Nanobody mutations against a DUF2442 domain-containing protein

The target was a DUF2442 domain-containing protein from the Terrabacteria group.

Target sequence: MLNFPNVKHVSPLPEQRIEIQYENGETKIFDVSPYIKGSWYGQLANPDIFATVHPAGDTVMWRDGQDIAPHELYELSTPA

Starting nanobody (VHH), numbered sequentially along the chain: DVQLVESGGGLVQPGGSLRLSCAASESIFSGNPMAWYRQGPGEQRELVAVIGAGGGTFYADSVKGRFTISRDNAKNMVYLLMSNLRPEDTAVYYCNRYLGGPWGQGTQVTVSS

This is the structural model for those sequences.
């Protein structure tokens, strides 16, 4: 079983990126742009929706319920 | 609470340099991306640069290669080093948390010969 750290804080950044502060002390940047496709995740292209990102345990979630798989969030993000 | 104080503006010749400073309250600054914006005469306020809490930077195309944003987390300070200034950079410059408000008074930068 894989355990990923919980997200303490998340902030939107330009260019469809988010900055994630994990409870283990890491700060990482994740590029959301590859996910912004189709009818469900394509909604994140709206800046007002994108700005609603918030912590959701070991991942993040937007207002309408879109989230990212925890391992993708942690493993594909880069150190800030 | 007094939240944001911009300083360092002034009159400078084209091609010159200027360094802006922003003192922010802990509540605005800590853990948040910080940004500089500017508003020229008769124009809408526009984003100039953003710096993440972890140090990652983003710049508007109009200032890439000429402006550098930086931050000092120990002092809750944000800076904008402006080089090779052009008349088009004339504006009131504001700092804030990225996508935040309310606004400070800003600092006037005037680039004129």
């Amino acid at each position: 079983m894989l355990n990923f750290p919980n997200v303490k804080h998340v902030s939107p950044l330009p260019e469809q990126r988010i900055e994630i502060q994990y409870e283990n002390g890491e700060t990482k940047i994740f590029d959301v742009s590859p996910y912004i496709k189709g009818s469900w995740y394509g909604q994140l292209a709206n800046p007002d929706i994108f700005a609603t990102v918030h912590p959701a345990g070991d991942t993040v979630m937007w207002r309408d319920g879109q989230d990212i798989a925890p391992h993708e969030l942690y493993e594909l993000s880069t150190p800030a | 609470d007094v939240q944001l104080v911009e300083s360092g503006g002034g009159l400078v010749q084209p091609g010159g340099s200027l360094r802006l400073s922003c003192a922010a309250s802990e509540s605005i600054f800590s853990g948040n991306p910080m940004a500089w914006y500017r508003q020229g005469p008769g124009e809408q306020r526009e984003l100039v640069a953003v710096i993440g809490a972890g140090g990652g930077t983003f710049y508007a195309d109009s200032v890439k290669g000429r402006f550098t944003i930086s931050r000092d987390n120990a002092k809750n300070m944000v800076y904008l080093l402006m080089s090779n200034l052009r008349p088009e950079d004339t504006a009131v410059y504001y700092c804030n948390r990225y996508l935040g408000g309310p606004w400070g008074q800003g600092t006037q930068v005037t680039v004129s010969s």

All structures and binding effects here were computed rather than measured, and may be mistaken.

The first design made the mutation F58N in the nanobody's CDR2, and predicted affinity fell sharply. F58 had rested against L13, P14, E15 and R17 of the target, whereas the variant could not be placed on the target reliably. Asparagine is small and polar, so it probably could not replace the broad nonpolar face of the ring. The starting design remained the parent sequence.

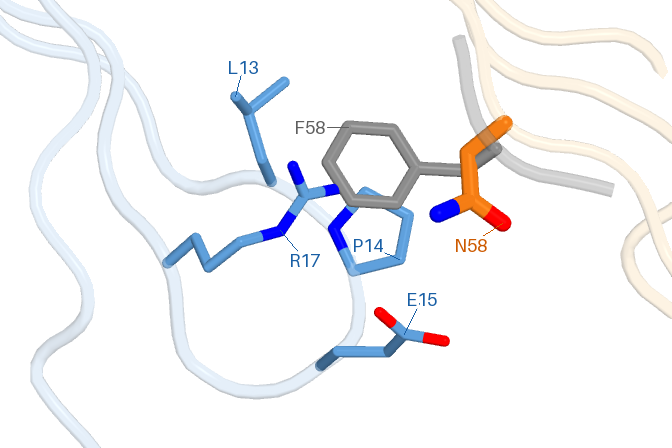
F58N beside target L13, P14, E15 and R17, with the old side chain in gray, the new one in orange and target residues in blue. Each close-up shows one of several predicted models, with close polar atoms joined by dashes; the text counts only contacts that most of the models share.

The next design combined G31L in CDR1 with G54F in CDR2 and was computed to be favorable. G31 had made a backbone hydrogen bond to target Q21; L31 made such bonds to target H9 and S11 instead and leaned on H9. F54 kept the glycine's backbone bond to target E19 and laid its ring over E19, Q21 and T27. Nanobody G55 and T57 gained backbone bonds to target E19 and R17 respectively, while F58 lost touch with target L13 and R17. Covering strand surface that glycine had left open may have helped, although the two mutations' shares could not be separated. This design became the parent sequence.

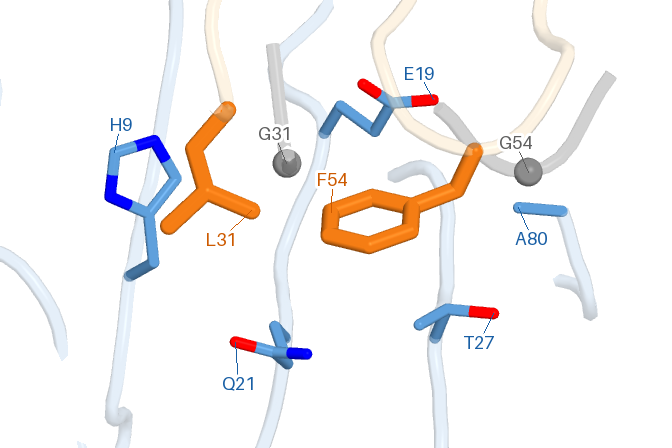
G31L and G54F with target H9, E19, Q21 and T27.

With V50L in CDR2, predicted affinity fell. Leucine touched target P14 just as valine had, but the backbone bonds from nanobody G55 to target E19 and from T57 to target R17 disappeared. The longer side chain may have nudged the loop away from the target strand. V50 was retained.

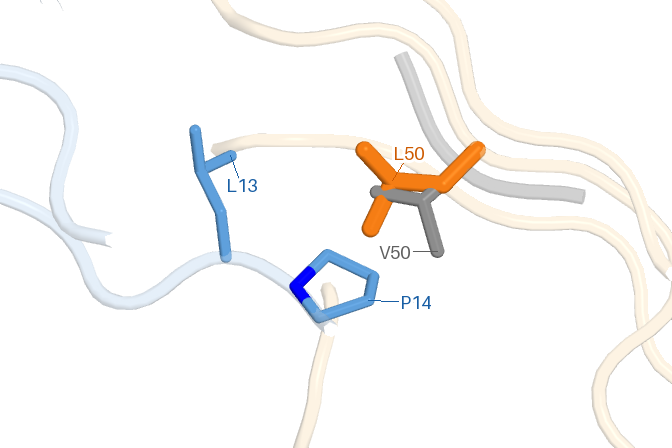
V50L next to target L13 and P14.

G52T, also in CDR2, was computed to be strongly unfavorable. G52 had only grazed target L13 and E19, and threonine pressed against L13. Nanobody N32 gained hydrogen bonds to target H9 and S11, and F58 regained target R17, but F54, G55 and T57 all lost their backbone bonds to the target. Glycine takes little room and allows backbone shapes that threonine resists, and either property could have mattered for seating the loop. The mutation was dropped.

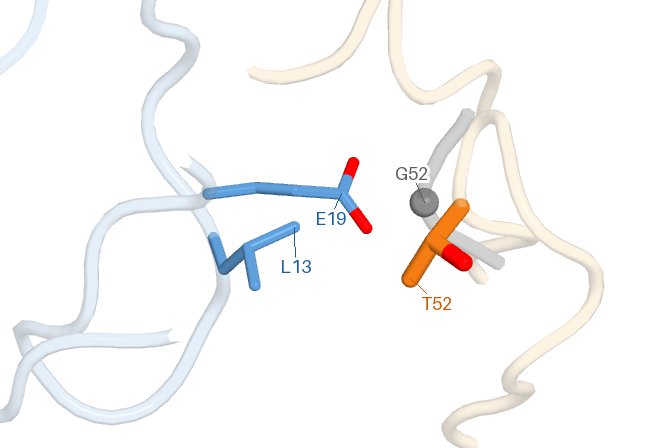
G52T with target L13 and E19.

Changing the CDR2 phenylalanine by F54R brought a large fall in predicted affinity. The parent's ring had covered target E19, Q21 and T27, and the arginine variant had no dependable binding geometry. A positive charge near E19 might seem attractive, but a flexible, strongly hydrated side chain was apparently a poor substitute for a flat nonpolar one. F54 stayed.

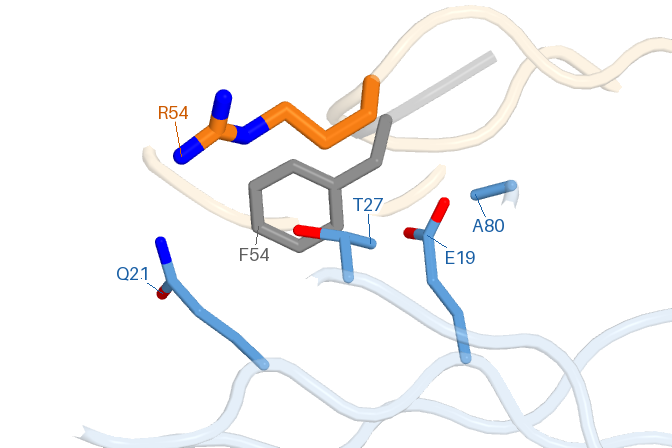
F54R among target E19, Q21, T27 and A80.

G52K and A53M were made together in CDR2, and the pair was computed to be highly unfavorable. In the parent sequence, G52 lay just within reach of target L13 and E19, and A53 made a backbone bond to E19. How the variant would sit was left uncertain. Long side chains may have crowded this close approach, in keeping with G52T, but neither mutation could be blamed individually and neither was kept.

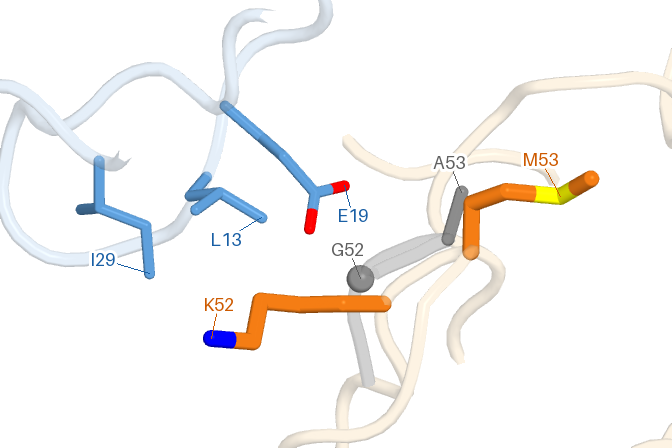
G52K and A53M near target L13, E19 and I29.

Predicted affinity dropped steeply with P33H in CDR1. The proline had nestled against target S11 and L13, and no trustworthy complex emerged with histidine. Proline both restrains the backbone and offers a compact nonpolar surface suited to a leucine neighbor; a larger polar residue probably gave up those advantages. The parent sequence was unchanged.

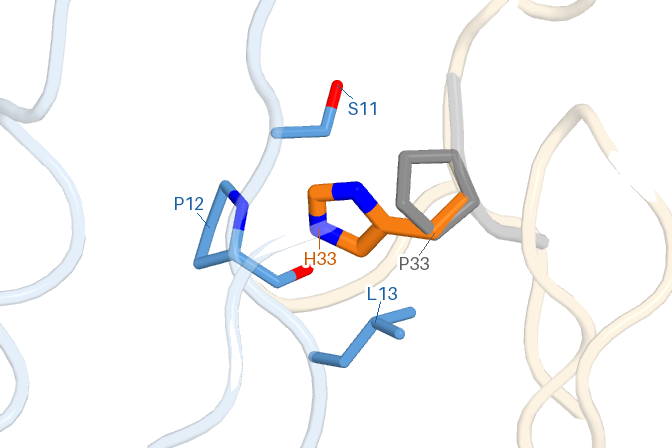
P33H, with the variant laid onto the earlier design's pose, beside target S11, P12 and L13.

In CDR3, Y98I was computed to be very unfavorable. Y98 had stretched across target P12, L13 and P14, while the isoleucine variant found no well-defined position. Aromatic rings stack well on prolines, and a shorter, branched side chain likely could not cover this segment despite being hydrophobic. Tyrosine was retained.

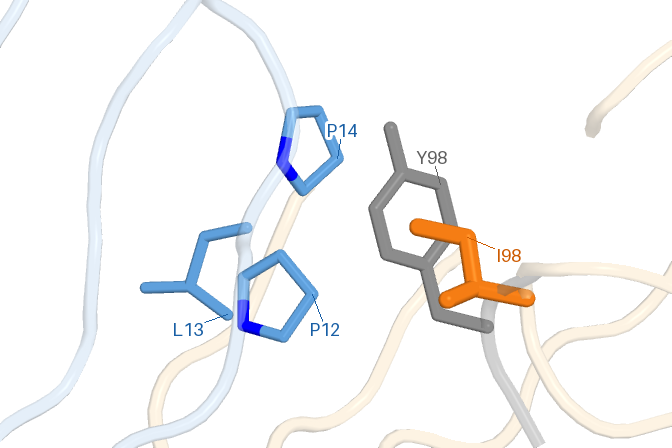
Y98I against target P12, L13 and P14.

The CDR1 pair L31S and N32Y lowered predicted affinity. S31 only brushed target H9 and S11, where L31 had made backbone bonds and lain against H9. N32 had had no steady partner, and Y32 added just a glancing contact with target S11 and P12. The backbone bonds of nanobody G55 and T57 were lost too. The tyrosine seemed not to repay the loss of the leucine's contacts, though the two effects were not separated. Both mutations were discarded.

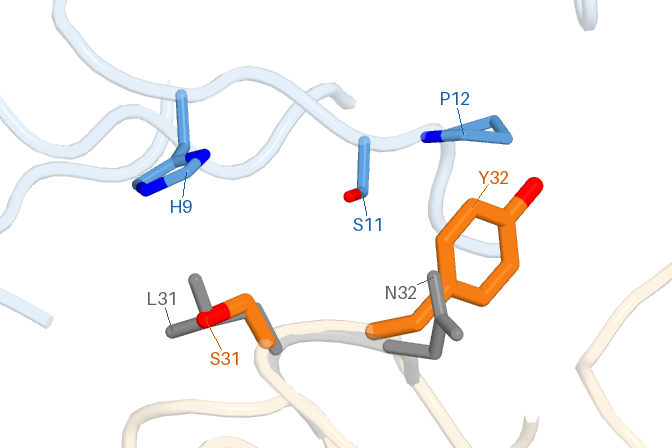
L31S and N32Y with target H9, S11 and P12.

With S30G in CDR1, predicted affinity rose. Neither serine nor glycine was in steady contact with the target, so the contacts did not explain the result. Extra backbone freedom beside nanobody L31 was one possible reason. This design, carrying S30G, G31L and G54F, became the parent sequence.

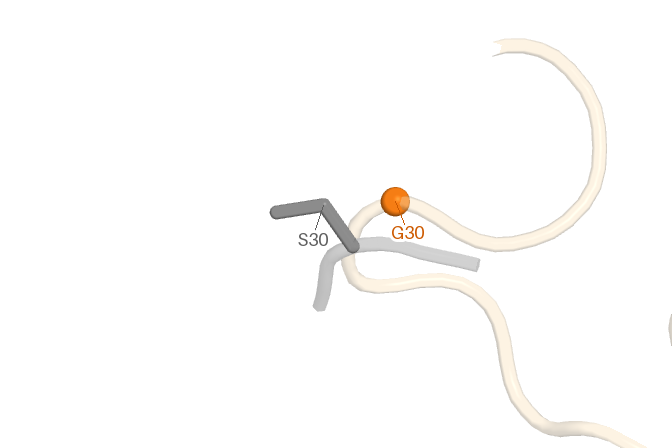
S30G, with no target residue close enough to be drawn.

Y98L in CDR3 was computed to be strongly unfavorable. Leucine still reached target L13 and P14 but lost the tyrosine's contact with P12, while neighboring nanobody L99 picked up A51 in a target helix. Together with Y98I, this suggested that the position needed the reach and flat face of a ring, beyond simple hydrophobicity. Y98 stayed.

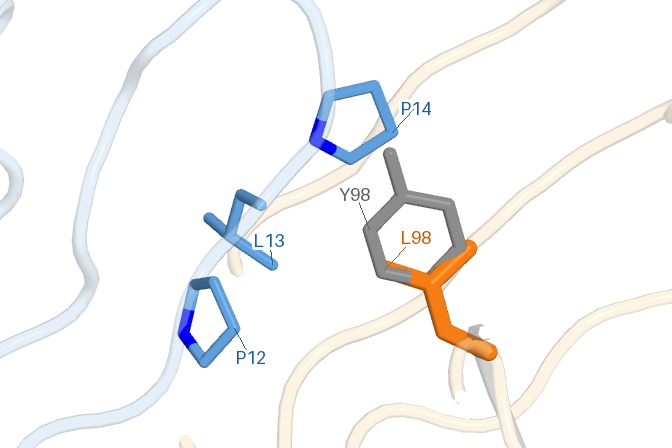
Y98L beside target P12, L13 and P14.

For F58D in CDR2, predicted affinity fell a long way. The parent's F58 lay against target P14 and E15. Aspartate kept the P14 contact and formed a salt bridge with target R17, but also put its negative charge close to E15. Nanobody G55 and G56 lost their backbone bonds to target E19, and T57 lost its bond to R17. As with F58N, losing the ring was a likely cause, here perhaps compounded by repulsion. The mutation was not carried forward.

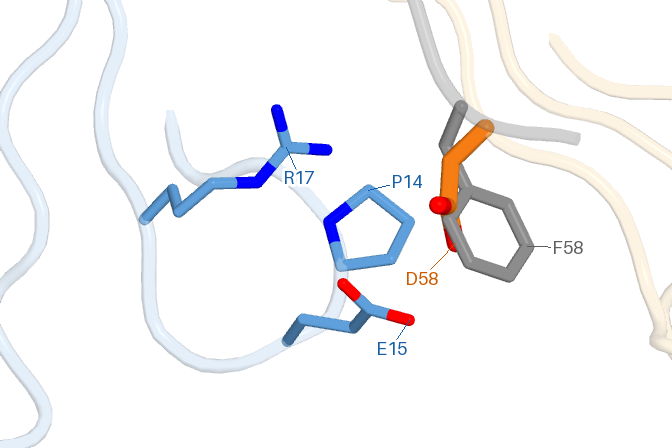
F58D among target P14, E15 and R17.

A design with P33E in CDR1 and F54Y in CDR2 was computed to be highly unfavorable. P33 had contacted target S11 and L13, and F54 target E19, Q21 and T27, but the double mutant's placement was too uncertain to show new contacts. A charge beside L13 was the more drastic change, and P33H had already suggested that the proline mattered. Still, the tyrosine's added hydroxyl could not be ruled out as a cause. Both were dropped.

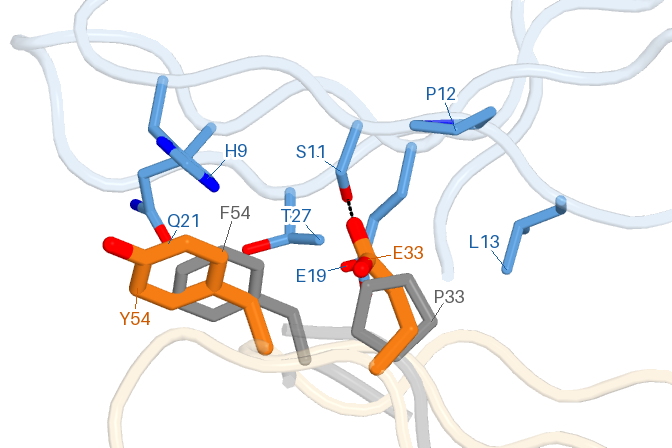
P33E and F54Y with target S11, L13, E19, Q21 and T27.

V50M in CDR2 produced a steep fall in predicted affinity. Methionine kept valine's contact with target P14 and extended to L13, so the contacts alone did not account for the decline. Since leucine had also fared worse, the space probably suited a short, branched side chain better than a longer one. Valine was kept.

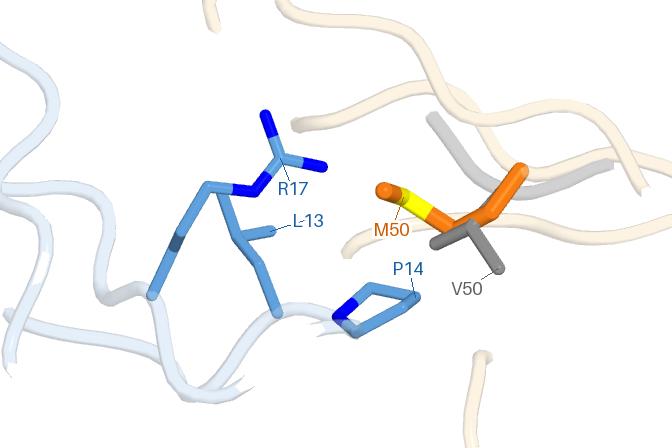
V50M near target L13, P14 and R17.

F58W in CDR2 left predicted affinity about the same. Tryptophan covered target P14 and E15 as phenylalanine had and added a hydrogen bond to E15. The site evidently had room for a larger ring, and the new bond may merely have replaced bonds to water. With no clear gain, the parent sequence kept F58.

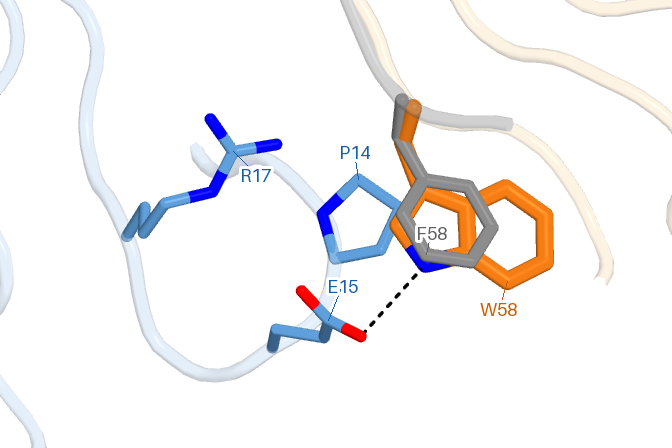
F58W beside target P14, E15 and R17.

The CDR2 mutation G56I was computed to be unfavorable. Isoleucine traded the glycine's backbone bond to target E19 for nonpolar contacts with target L13 and I29. Nanobody N32 gained a hydrogen bond to target S11, F58 reached target L13, and F54 touched target A80 while leaving Q21. However, F54 and G55 also lost their backbone bonds to E19. The new contacts apparently did not make up for disturbing the loop, and G56 was retained.

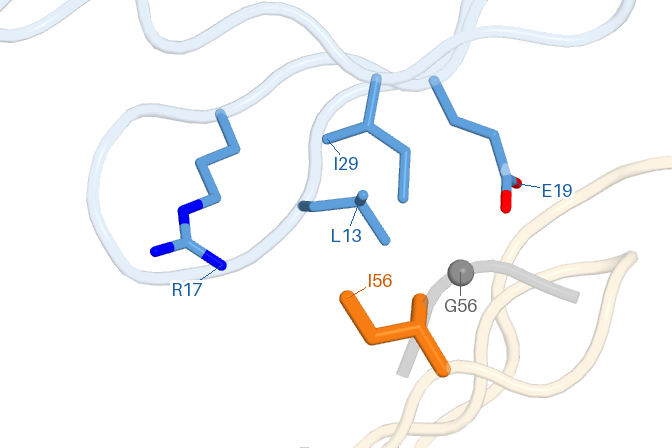
G56I with target L13, R17, E19 and I29.

When F54M and F58L were combined in CDR2, predicted affinity fell sharply. The parent's F54 had covered target E19, Q21 and T27, and its F58 target P14 and E15; without them, no reliable arrangement was found. Both replacements were hydrophobic, which hinted that ring shape mattered at one or both positions. Neither mutation was kept.

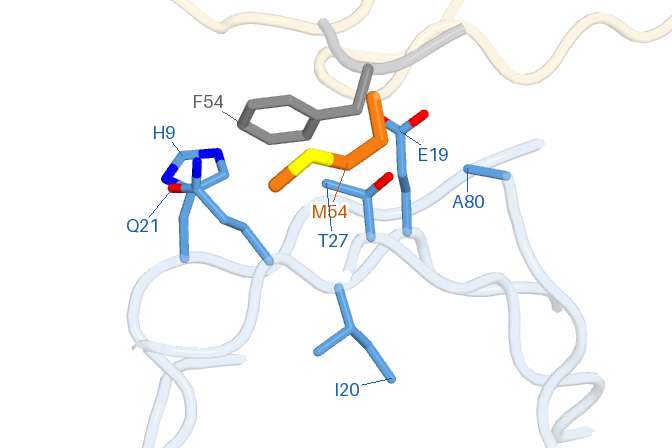
F54M, with the variant laid onto the earlier design's pose, near target E19, Q21 and T27.

N32Y in CDR1 together with F58Y in CDR2 was computed to be very unfavorable. Y32 settled against target H9, where asparagine had made no lasting contact, and nanobody L31 no longer leaned on that histidine. Y58 preserved the phenylalanine's contacts with target P14 and E15. Nanobody L99 reached target A51, but G55 and G56 lost their backbone bonds to target E19. Y32 may have displaced L31, although a cost from the hydroxyl on Y58 remained possible. The parent sequence stood.

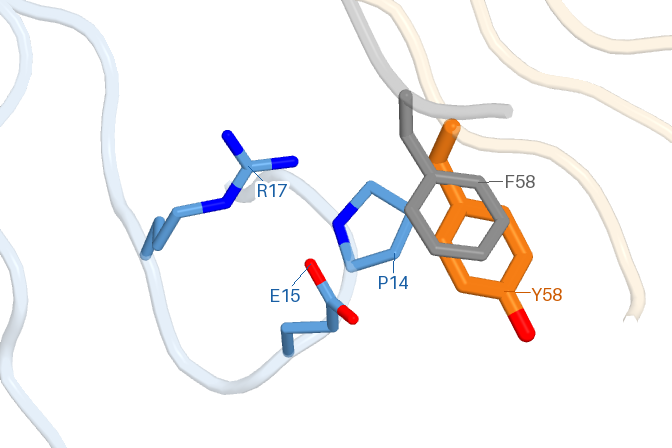
F58Y next to target P14, E15 and R17.

With G55D and T57S in CDR2, predicted affinity fell. D55 kept the glycine's backbone bond to target E19, formed a salt bridge with target R17 and touched target I29, and nanobody L99 met target A51. S57 lacked the threonine's backbone bond to R17, and nanobody G56 lost its bond to E19. The gains seemed not to offset the broken backbone bonds, though which mutation was responsible was unresolved. Neither was carried forward.

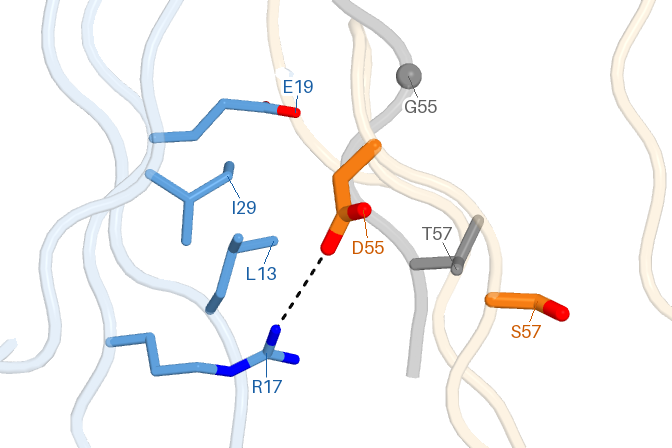
G55D and T57S with target L13, R17, E19 and I29.

The best design overall carried S30G, G31L and G54F. It was computed to be far more favorable than the starting nanobody, and its interface was predicted with confidence.

Final sequence: DVQLVESGGGLVQPGGSLRLSCAASESIFGLNPMAWYRQGPGEQRELVAVIGAFGGTFYADSVKGRFTISRDNAKNMVYLLMSNLRPEDTAVYYCNRYLGGPWGQGTQVTVSS

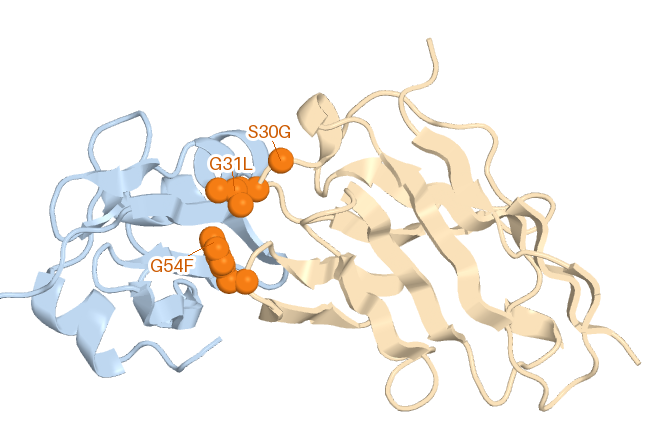
The whole final complex, with the target in pale blue, the nanobody in pale orange and side chains that differ from the start as orange spheres.

The predictions favored a binder whose CDR2 lay close along a target strand, with backbone hydrogen bonds from nanobody A53, F54, G55 and G56 to target E19 and from T57 to target R17. Glycine at nanobody positions 52 and 56 appeared to permit that fit. Around it, they favored aromatic rings on the nanobody: F54 over target E19, Q21 and T27, phenylalanine or tryptophan at 58 against target P14 and E15, and Y98 across target P12, L13 and P14. Compact nonpolar residues completed the site, with nanobody P33 against target S11 and L13 and V50 against target P14. Nanobody L31 on target H9 was favored in combination with F54, and glycine was preferred to serine at 30 despite making no steady contact.

The predictions argued against enlarging nanobody positions 50, 52 and 56, replacing P33 with larger polar residues, putting arginine at 54 or small polar residues at 58, and exchanging Y98 for an aliphatic side chain. New salt bridges to target R17 and extra nonpolar contacts did not raise predicted affinity in any design that also lost backbone bonds from CDR2.